# Shaping a minibinder against tyrosyl-tRNA synthetase

Tyrosyl-tRNA synthetase, here from Pseudomonadota, attaches tyrosine to its transfer RNA. The binding site spans several helices and the neighboring loops and strands, mixing hydrophobic patches, charged side chains and exposed backbone.

The target sequence is: MYRFLKFFTFMSIEEINALEEEDKNSGQAPRAQRVLAEQVTRLVHGEEGLTAAKRITDSLFSGAIADLTQADLEQLAQDGMPTIELEKGNDLQQALVNAELVPSRGQARTMIGSNAVSINGEKQDNPEYVFEEKDFLFGHYSILRRGKKHYCLVIWK

The starting binder, with 63 residues and three helices, is: MSERDKKAIEILELLVKDLEKNGNPDDTRYAKRNLRRIKRKVESGEIEITAAGFYFMAMPILS

In silico complex, binder last:
Amino acid sequence: MYRFLKFFTFMSIEEINALEEEDKNSGQAPRAQRVLAEQVTRLVHGEEGLTAAKRITDSLFSGAIADLTQADLEQLAQDGMPTIELEKGNDLQQALVNAELVPSRGQARTMIGSNAVSINGEKQDNPEYVFEEKDFLFGHYSILRRGKKHYCLVIWK
Amino acid sequence: MSERDKKAIEILELLVKDLEKNGNPDDTRYAKRNLRRIKRKVESGEIEITAAGFYFMAMPILS
Repeated sequence: MYRFLKFFTFMSIEEINALEEEDKNSGQAPRAQRVLAEQVTRLVHGEEGLTAAKRITDSLFSGAIADLTQADLEQLAQDGMPTIELEKGNDLQQALVNAELVPSRGQARTMIGSNAVSINGEKQDNPEYVFEEKDFLFGHYSILRRGKKHYCLVIWK
Repeated sequence: MSERDKKAIEILELLVKDLEKNGNPDDTRYAKRNLRRIKRKVESGEIEITAAGFYFMAMPILS
């Protein structure tokens, strides 16, 4: 990891060694991982690429799904998050199982009832919920979240 | 597969290994699934790794 900072950044050896010591002593998630992700993204795709990536990610984390464009969703389908295809008419339990966000319909029911599931940034607590037209972003997509950070994009056919 | 994509994948694999060691199994399973999906597509030449894909894949590990 830290040798890649040397390859992909202009950080000095002293700065990298200091970061490594901080990460080793902190007991928290290493800052080197975020620094590396940002630096490699900036290096490979430029500052504009990084800015766009952070915009999409912030919208997902905040639940501001309405700010995402169709191009953003297509980008996420390509390499941003796992995707599944479903026929319209399916229920939320089956979507969660197919998305591998839960292992069974029984566990889907529990997660939905405990308010741990969101559709397009809005929690859904009805275990019998069936997707409706309002859930189809641009007629074609829904974003499922289980917990804080497990996403799957549904592509509706 | 480009040298840029190879290096990006190596970085992501290191991040996932760190998550496996220091994180919970549920997060690790999600990250491994997503990385495997991306690697398959890149190795076949279907896609190249974008800024958004790389950053979004790394962020669950950081938070």

Every structure and binding effect described here is computed, with nothing measured in the lab. Each step alters the reference, meaning the best design so far, and is judged against it.

## Step 1: Leu14 and Leu15

The binder's first helix gets methionine in place of Leu14, which grazes target Phe4, and alanine in place of Leu15, which has no steady contact.

Predicted stability is essentially unchanged, so the starting design remains the reference. Met14 rests against target Phe4 while Ala15 stays clear. One hydrophobic residue at 14 may be about as useful as another.

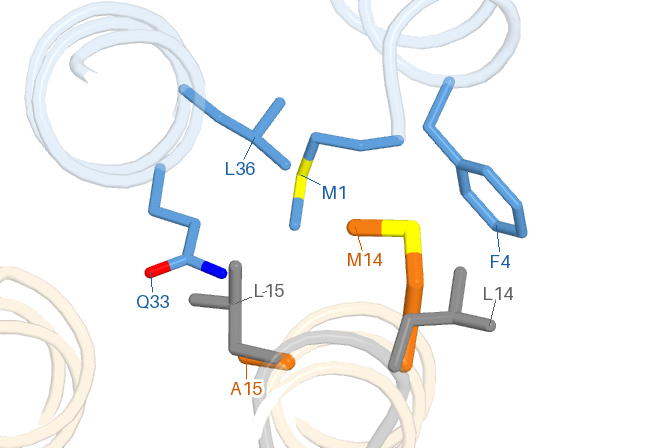
Methionine in place of Leu14 and alanine in place of Leu15, with old side chains gray, new ones orange, and target Met1, Phe4, Gln33 and Leu36 blue. In every panel, a dashed line is a polar contact in that particular model; the discussion ignores those that don't recur across predictions.

## Step 2: Glu10

Methionine goes in place of Glu10, a first-helix residue with no lasting target contact.

The prediction hardly moves, and the reference stays. Met10 finds no partner either, which probably explains the indifference. Elsewhere, binder Ile49 loses a backbone hydrogen bond to target His45.

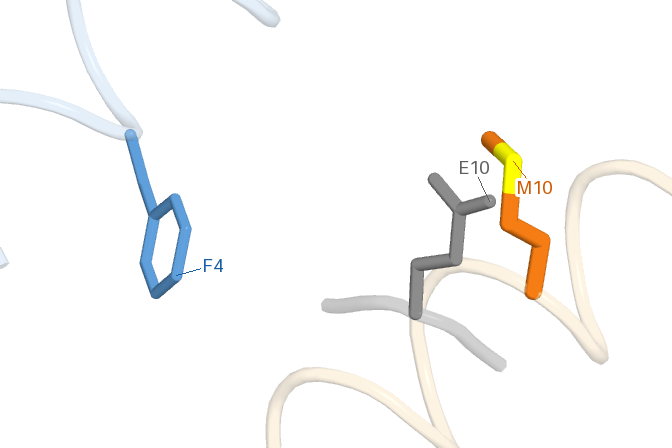
Methionine in place of Glu10, with target Phe4.

## Step 3: Arg33

The second helix takes glutamate in place of Arg33, which lies against target Pro82 and Glu100 and hydrogen-bonds to the backbone of target Ala99.

This is predicted neither to stabilize nor to destabilize the complex, and is not kept. Glu33 puts a negative charge near target Glu100, and binder Arg37 loses its bond to the target's Gln78 backbone. The Arg33 contacts therefore seem dispensable.

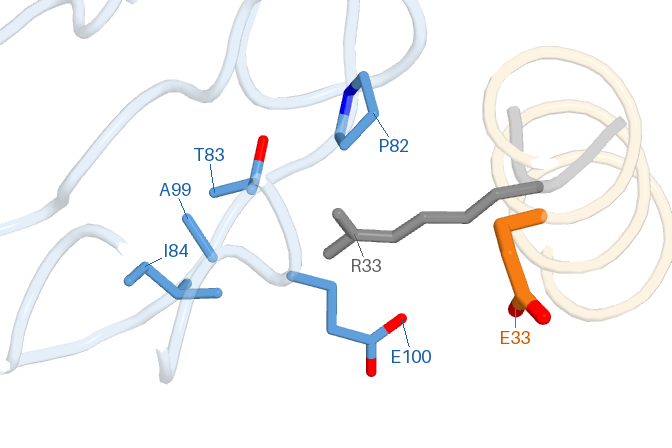
Glutamate in place of Arg33, with target Pro82, Ala99 and Glu100.

## Step 4: Tyr30 and Ser44

This step puts phenylalanine in place of Tyr30 and alanine in place of Ser44, both in the second helix. Tyr30 nestles among target Pro82, His150 and Tyr151, hydrogen-bonding to the backbone of the last. Ser44 has no steady partner.

The complex is predicted to be about as stable as before, and the reference stands. Phe30 keeps the ring contacts without the hydrogen bond, suggesting that the hydroxyl adds little.

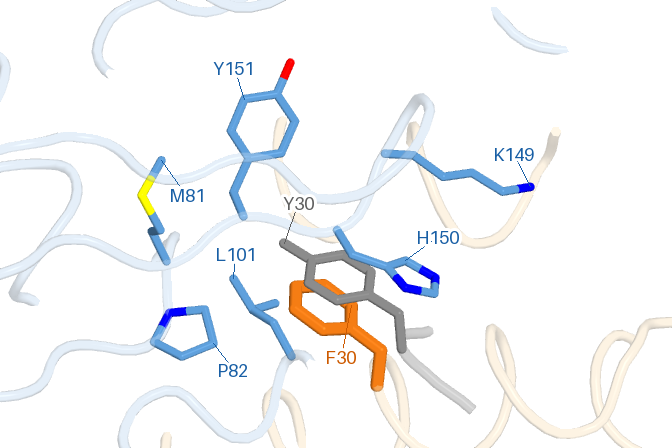
Phenylalanine in place of Tyr30, with target Pro82, His150 and Tyr151.

## Step 5: Leu15, Asp26, Arg33 and Arg37

Alanine goes in place of Leu15, glycine in place of both Asp26 and Arg33, and proline in place of Arg37. On the second helix, Asp26 forms a salt bridge with target Arg146, both arginines touch target Pro82, and Arg37 hydrogen-bonds to the target backbone at Gln78 and Met81.

The set is predicted to destabilize the complex and is dropped. The salt bridge disappears, and positions 33 and 37 disengage. Glycine and proline may also weaken the helix, though no single substitution can be blamed.

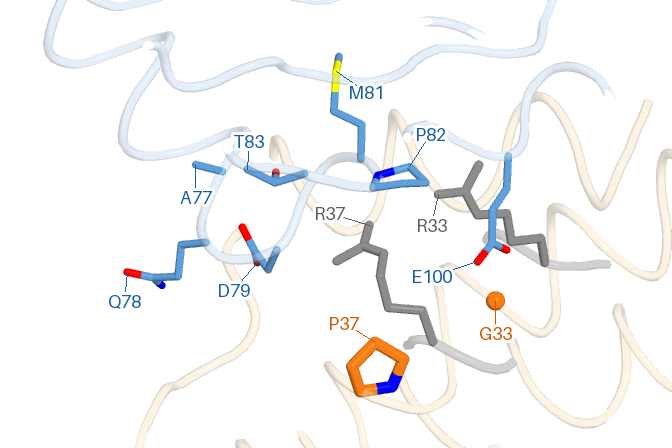
Proline in place of Arg37 and glycine in place of Arg33, with target Gln78, Met81, Pro82 and Glu100.

## Step 6: Tyr30 and Arg33

Next come glutamine in place of Tyr30 and lysine in place of Arg33. Both original residues lean on target Pro82.

The pair is predicted to destabilize the complex, so the reference holds. The binder cannot be placed reliably, leaving its new contacts unknown. Since position 33 tolerates even charge reversal, the missing ring at 30 is the likelier cause.

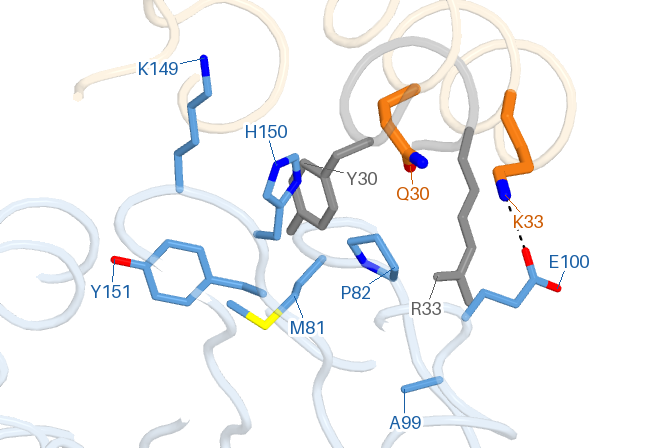
Glutamine in place of Tyr30 and lysine in place of Arg33, with target Pro82, Glu100, His150 and Tyr151.

## Step 7: Lys7, Leu14, Tyr30 and Ala52

Glutamine goes in place of both Lys7 and Tyr30, alanine in place of Leu14, and serine in place of Ala52. Lys7 has no steady contact, Leu14 brushes target Phe4, Tyr30 sits by target Pro82, and third-helix Ala52 meets target Ala53 and Gln75.

Destabilization is predicted, and nothing is kept. Gln7 reaches target Val44, Ser52 bonds to target Gln75, and Gln30 bonds to the target's Glu100 backbone while leaving target Pro82 and Tyr151. The new hydrogen bonds plausibly fail to replace the ring, although the other substitutions may contribute.

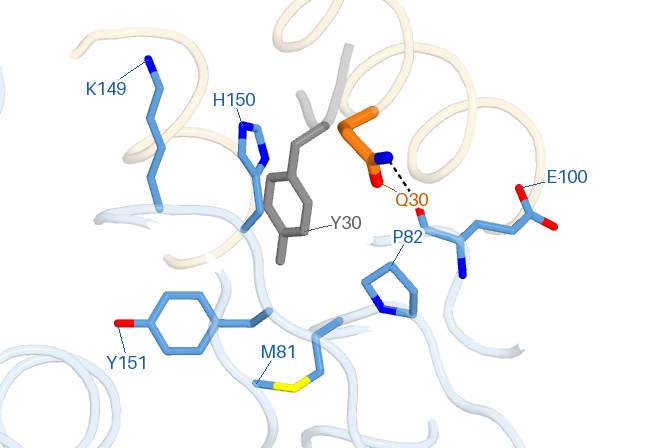
Glutamine in place of Tyr30, with target Pro82, Glu100, His150 and Tyr151.

## Step 8: Leu15 and Ser63

The binder receives phenylalanine in place of Leu15, which lacks a steady partner, and glutamine in place of the terminal Ser63, which skims target Lys149.

Together they are predicted to stabilize the complex, and both enter the reference. Phe15 settles against target Phe4, Leu36 and Val40, while Gln63 meets target Gln33. Covering that hydrophobic patch is a plausible benefit, but either substitution could be responsible.

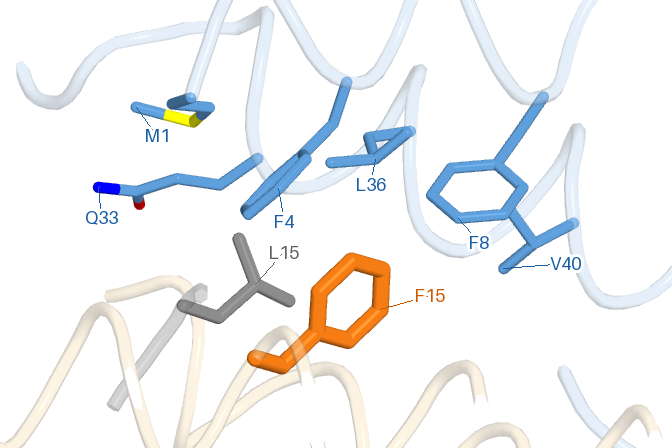
Phenylalanine in place of Leu15, with target Phe4, Leu36 and Val40.

## Step 9: Ile47

Tyrosine goes in place of Ile47, a loop residue resting on target Gln78.

The substitution is predicted to destabilize the complex, so isoleucine stays. Tyr47 touches target Gln78 and Asp79, but binder Glu48 loses a backbone hydrogen bond to target Gln78. The bulky ring may shift the loop, though the contacts give no firm explanation.

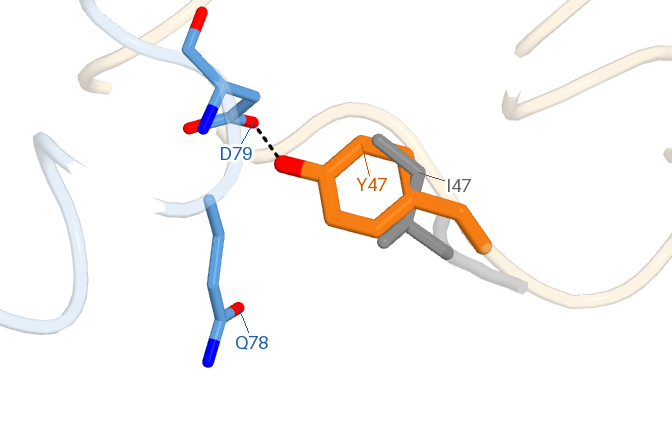
Tyrosine in place of Ile47, with target Gln78 and Asp79.

## Step 10: Ile38 and Thr50

Valine in place of Ile38 and serine in place of Thr50 each remove one carbon. Second-helix Ile38 touches target Asp79, and loop residue Thr50 hydrogen-bonds to target Gln75 and Asp79.

The prediction is a stabilized complex, and both are carried forward. Val38 still meets target Asp79, while Ser50 keeps the hydrogen bonds without pressing against it. Binder Phe54 also gains contact with target Val44. Smaller side chains may let the binder seat more comfortably.

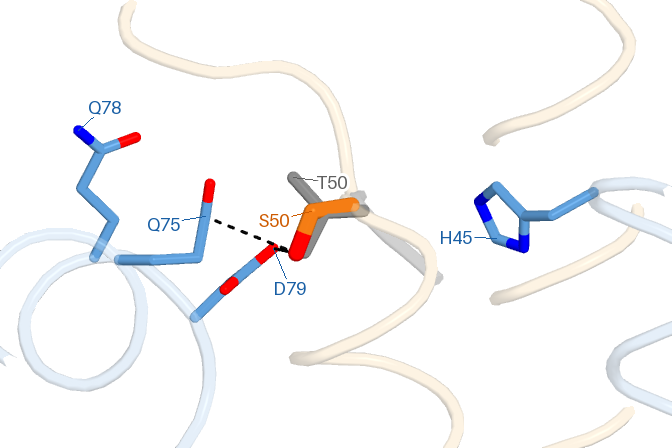
Serine in place of Thr50, with target Gln75 and Asp79.

## Step 11: Leu14

Here glutamine stands in place of Leu14, which now lies against target Phe4 and Phe8.

Predicted stability stays level, and the reference is retained. Of those two rings, Gln14 keeps only Phe4, and neighboring binder residues trade partners. Position 14 apparently need not be hydrophobic.

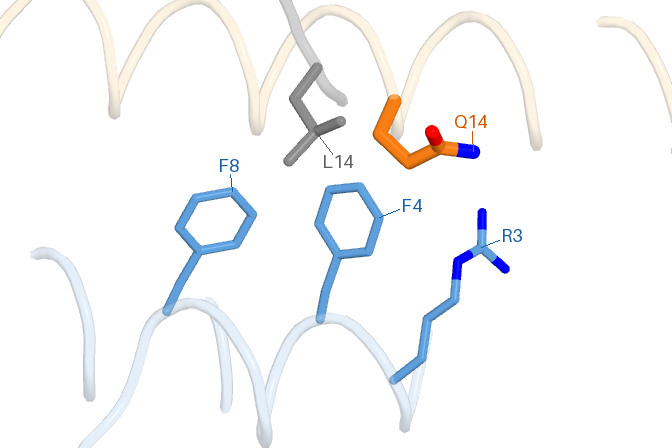
Glutamine in place of Leu14, with target Arg3, Phe4 and Phe8.

## Step 12: Phe15 and Met59

Methionine goes in place of Phe15, which covers target Phe4, Phe8, Leu36 and Val40. Leucine goes in place of third-helix Met59, which spans target Gln33, Arg34, Ala37 and Phe61.

These substitutions are predicted to destabilize the complex and are discarded. Met15 misses target Phe8, and Leu59 no longer lies along target Gln33 and Arg34, though its backbone bond survives. Reduced coverage at either spot could account for the result.

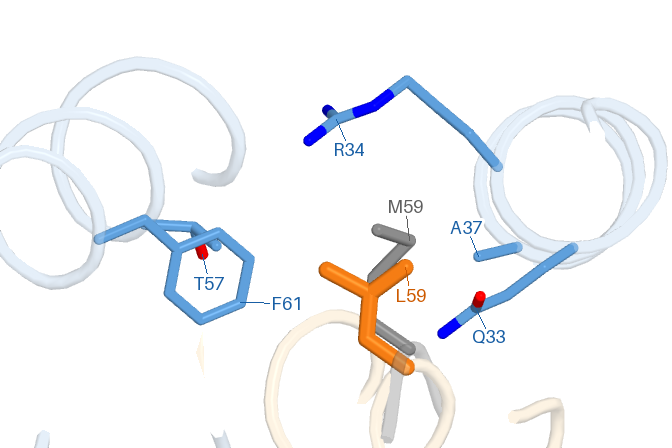
Leucine in place of Met59, with target Gln33, Arg34, Ala37 and Phe61.

## Step 13: Lys7

The first helix takes leucine in place of Lys7, which now contacts target Val44.

This lone substitution is predicted to stabilize the complex and joins the reference. Leu7 only grazes target Val44, so contacts do not explain the gain. Leucine may favor the helix, or suit the nonpolar surroundings better than a charge.

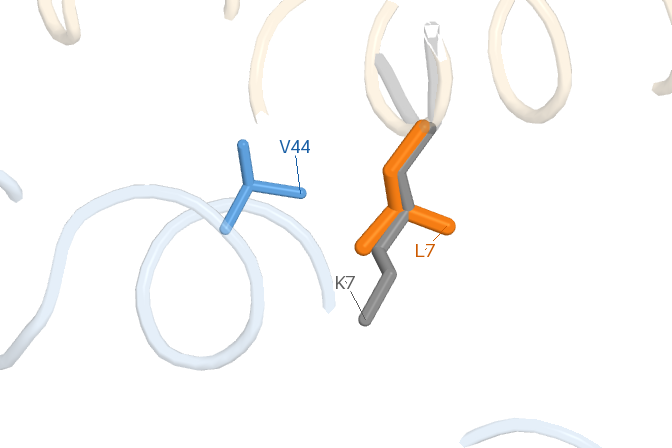
Leucine in place of Lys7, with target Val44.

## Step 14: Asp26 and Leu62

Serine goes in place of Asp26, the salt-bridge partner of target Arg146, and isoleucine in place of third-helix Leu62, which touches target Gln33.

No appreciable change in stability is predicted, and neither is adopted. Ser26 loses the bridge, while Ile62 adds target Met1, Leu36 and Ala37. The effects may cancel, or both may be small.

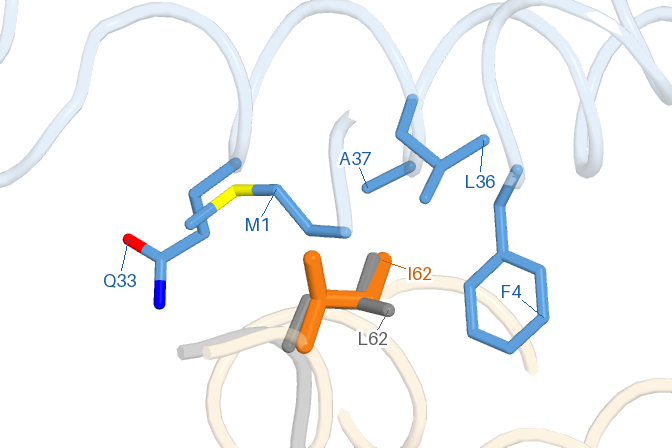
Isoleucine in place of Leu62, with target Met1, Gln33, Leu36 and Ala37.

## Step 15: Arg37, Gly53, Phe56 and Leu62

This step puts glutamine in place of Arg37, valine in place of both Gly53 and Phe56, and phenylalanine in place of Leu62. Arg37 bonds to the target backbone at Ala77, Gln78 and Met81. On the third helix, Gly53 skims target Asp79 and Gly80, Phe56 sits among target residues including Leu60, Phe61, Met81 and Tyr151, and Leu62 meets target Gln33.

The combination is predicted to destabilize the complex greatly, and the reference stands. Gln37 bonds to target Thr83 instead, and Val56 loses target Phe61, Gly80 and Met81. Val53 presses into the target's Asp79–Met81 loop, and Phe62 adds target Leu36 and Ala37. Lost anchoring and crowding may both contribute.

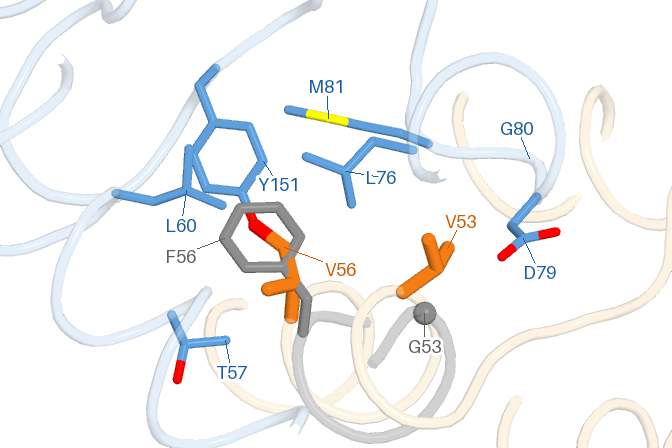
Valine in place of both Phe56 and Gly53, with target Leu60, Asp79, Gly80, Met81 and Tyr151.

## Step 16: Leu14, Phe15, Asp27 and Pro60

Arginine goes in place of Leu14, asparagine in place of Phe15, methionine in place of Asp27, and aspartate in place of Pro60. Leu14 touches target Phe4, and Phe15 now touches only target Leu36. Second-helix Asp27 bonds to target His150 and forms a salt bridge with target Lys149, which third-helix Pro60 brushes.

The four are predicted to stabilize the complex, and all are kept. Arg14 stays on target Phe4 despite the like charge of target Arg3, and Asn15 hydrogen-bonds to target Gln33. Met27 lies along target Lys149 and His150, while Asp60 meets target Phe61, Lys149 and Tyr151. Closer packing and removal of a helical proline may help, but no contribution is isolated.

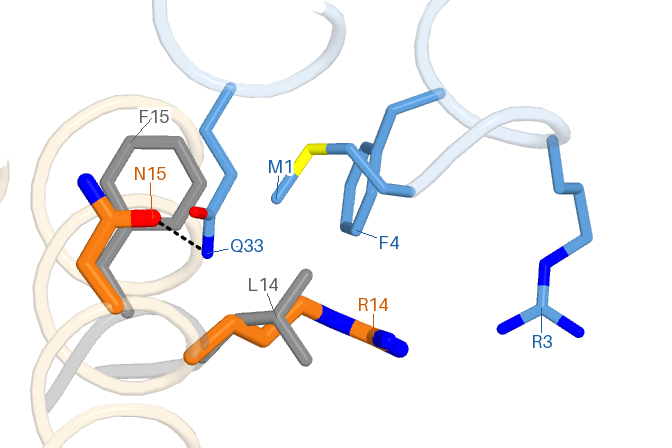
Asparagine in place of Phe15 and arginine in place of Leu14, with the old binder overlaid on the new pose beside target Arg3, Phe4 and Gln33.

## Step 17: Arg4 and Arg37

Aspartate goes in place of first-helix Arg4, which rests on target Val44 and bonds to its backbone. Glycine goes in place of Arg37, which bonds to the target backbone at Ala77, Gln78 and Met81.

Severe destabilization is predicted, and the pair is rejected. No trustworthy binding geometry emerges. Losing either arginine's hydrogen bonds could be responsible, as could a glycine-weakened helix.

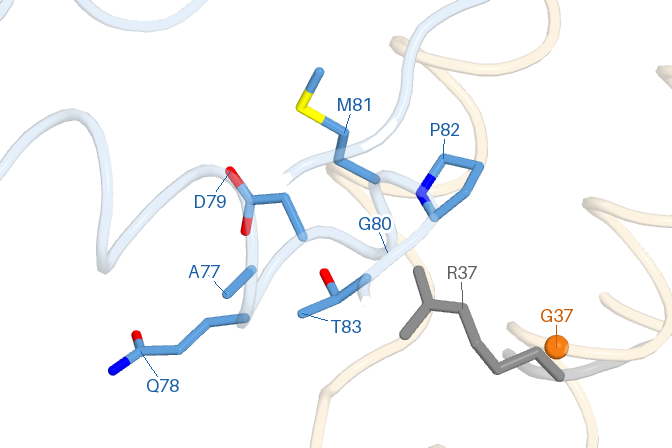
Glycine in place of Arg37, with target Ala77, Gln78, Met81 and Pro82.

## What this target wants

The best design is the reference from step 16, predicted to form a far more stable complex than the starting binder. It carries Leu7, Arg14, Asn15, Met27, Val38, Ser50, Asp60 and Gln63.

Its sequence is: MSERDKLAIEILERNVKDLEKNGNPDMTRYAKRNLRRVKRKVESGEIEISAAGFYFMAMDILQ

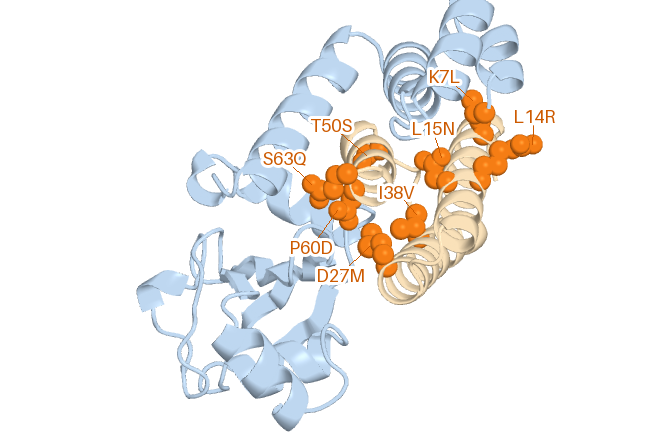
The final complex, with the target pale blue, the binder pale orange, and side chains that differ from the start as orange spheres.

The predictions favor a binder that grips the target around Ala77–Pro82 and Lys149–Tyr151. That appears to call for an aromatic ring at binder position 30, arginine at 37 to bond with exposed backbone, and a large hydrophobic residue at 56, although the evidence comes from combined substitutions.

Leucine over lysine at binder position 7 is the one isolated predicted gain. Compact residues at 38 and 50 are favored as a pair, and Met27 and Asp60 alongside Arg14 and Asn15. Positions 10, 14 and 33 look permissive, and favored designs carry either an aromatic or a polar residue at 15.

The predictions argue against tyrosine at 47 and against pairing Met15 with Leu59. More tentatively, they discourage added bulk at 53 and glycine or proline along the second helix's binding face.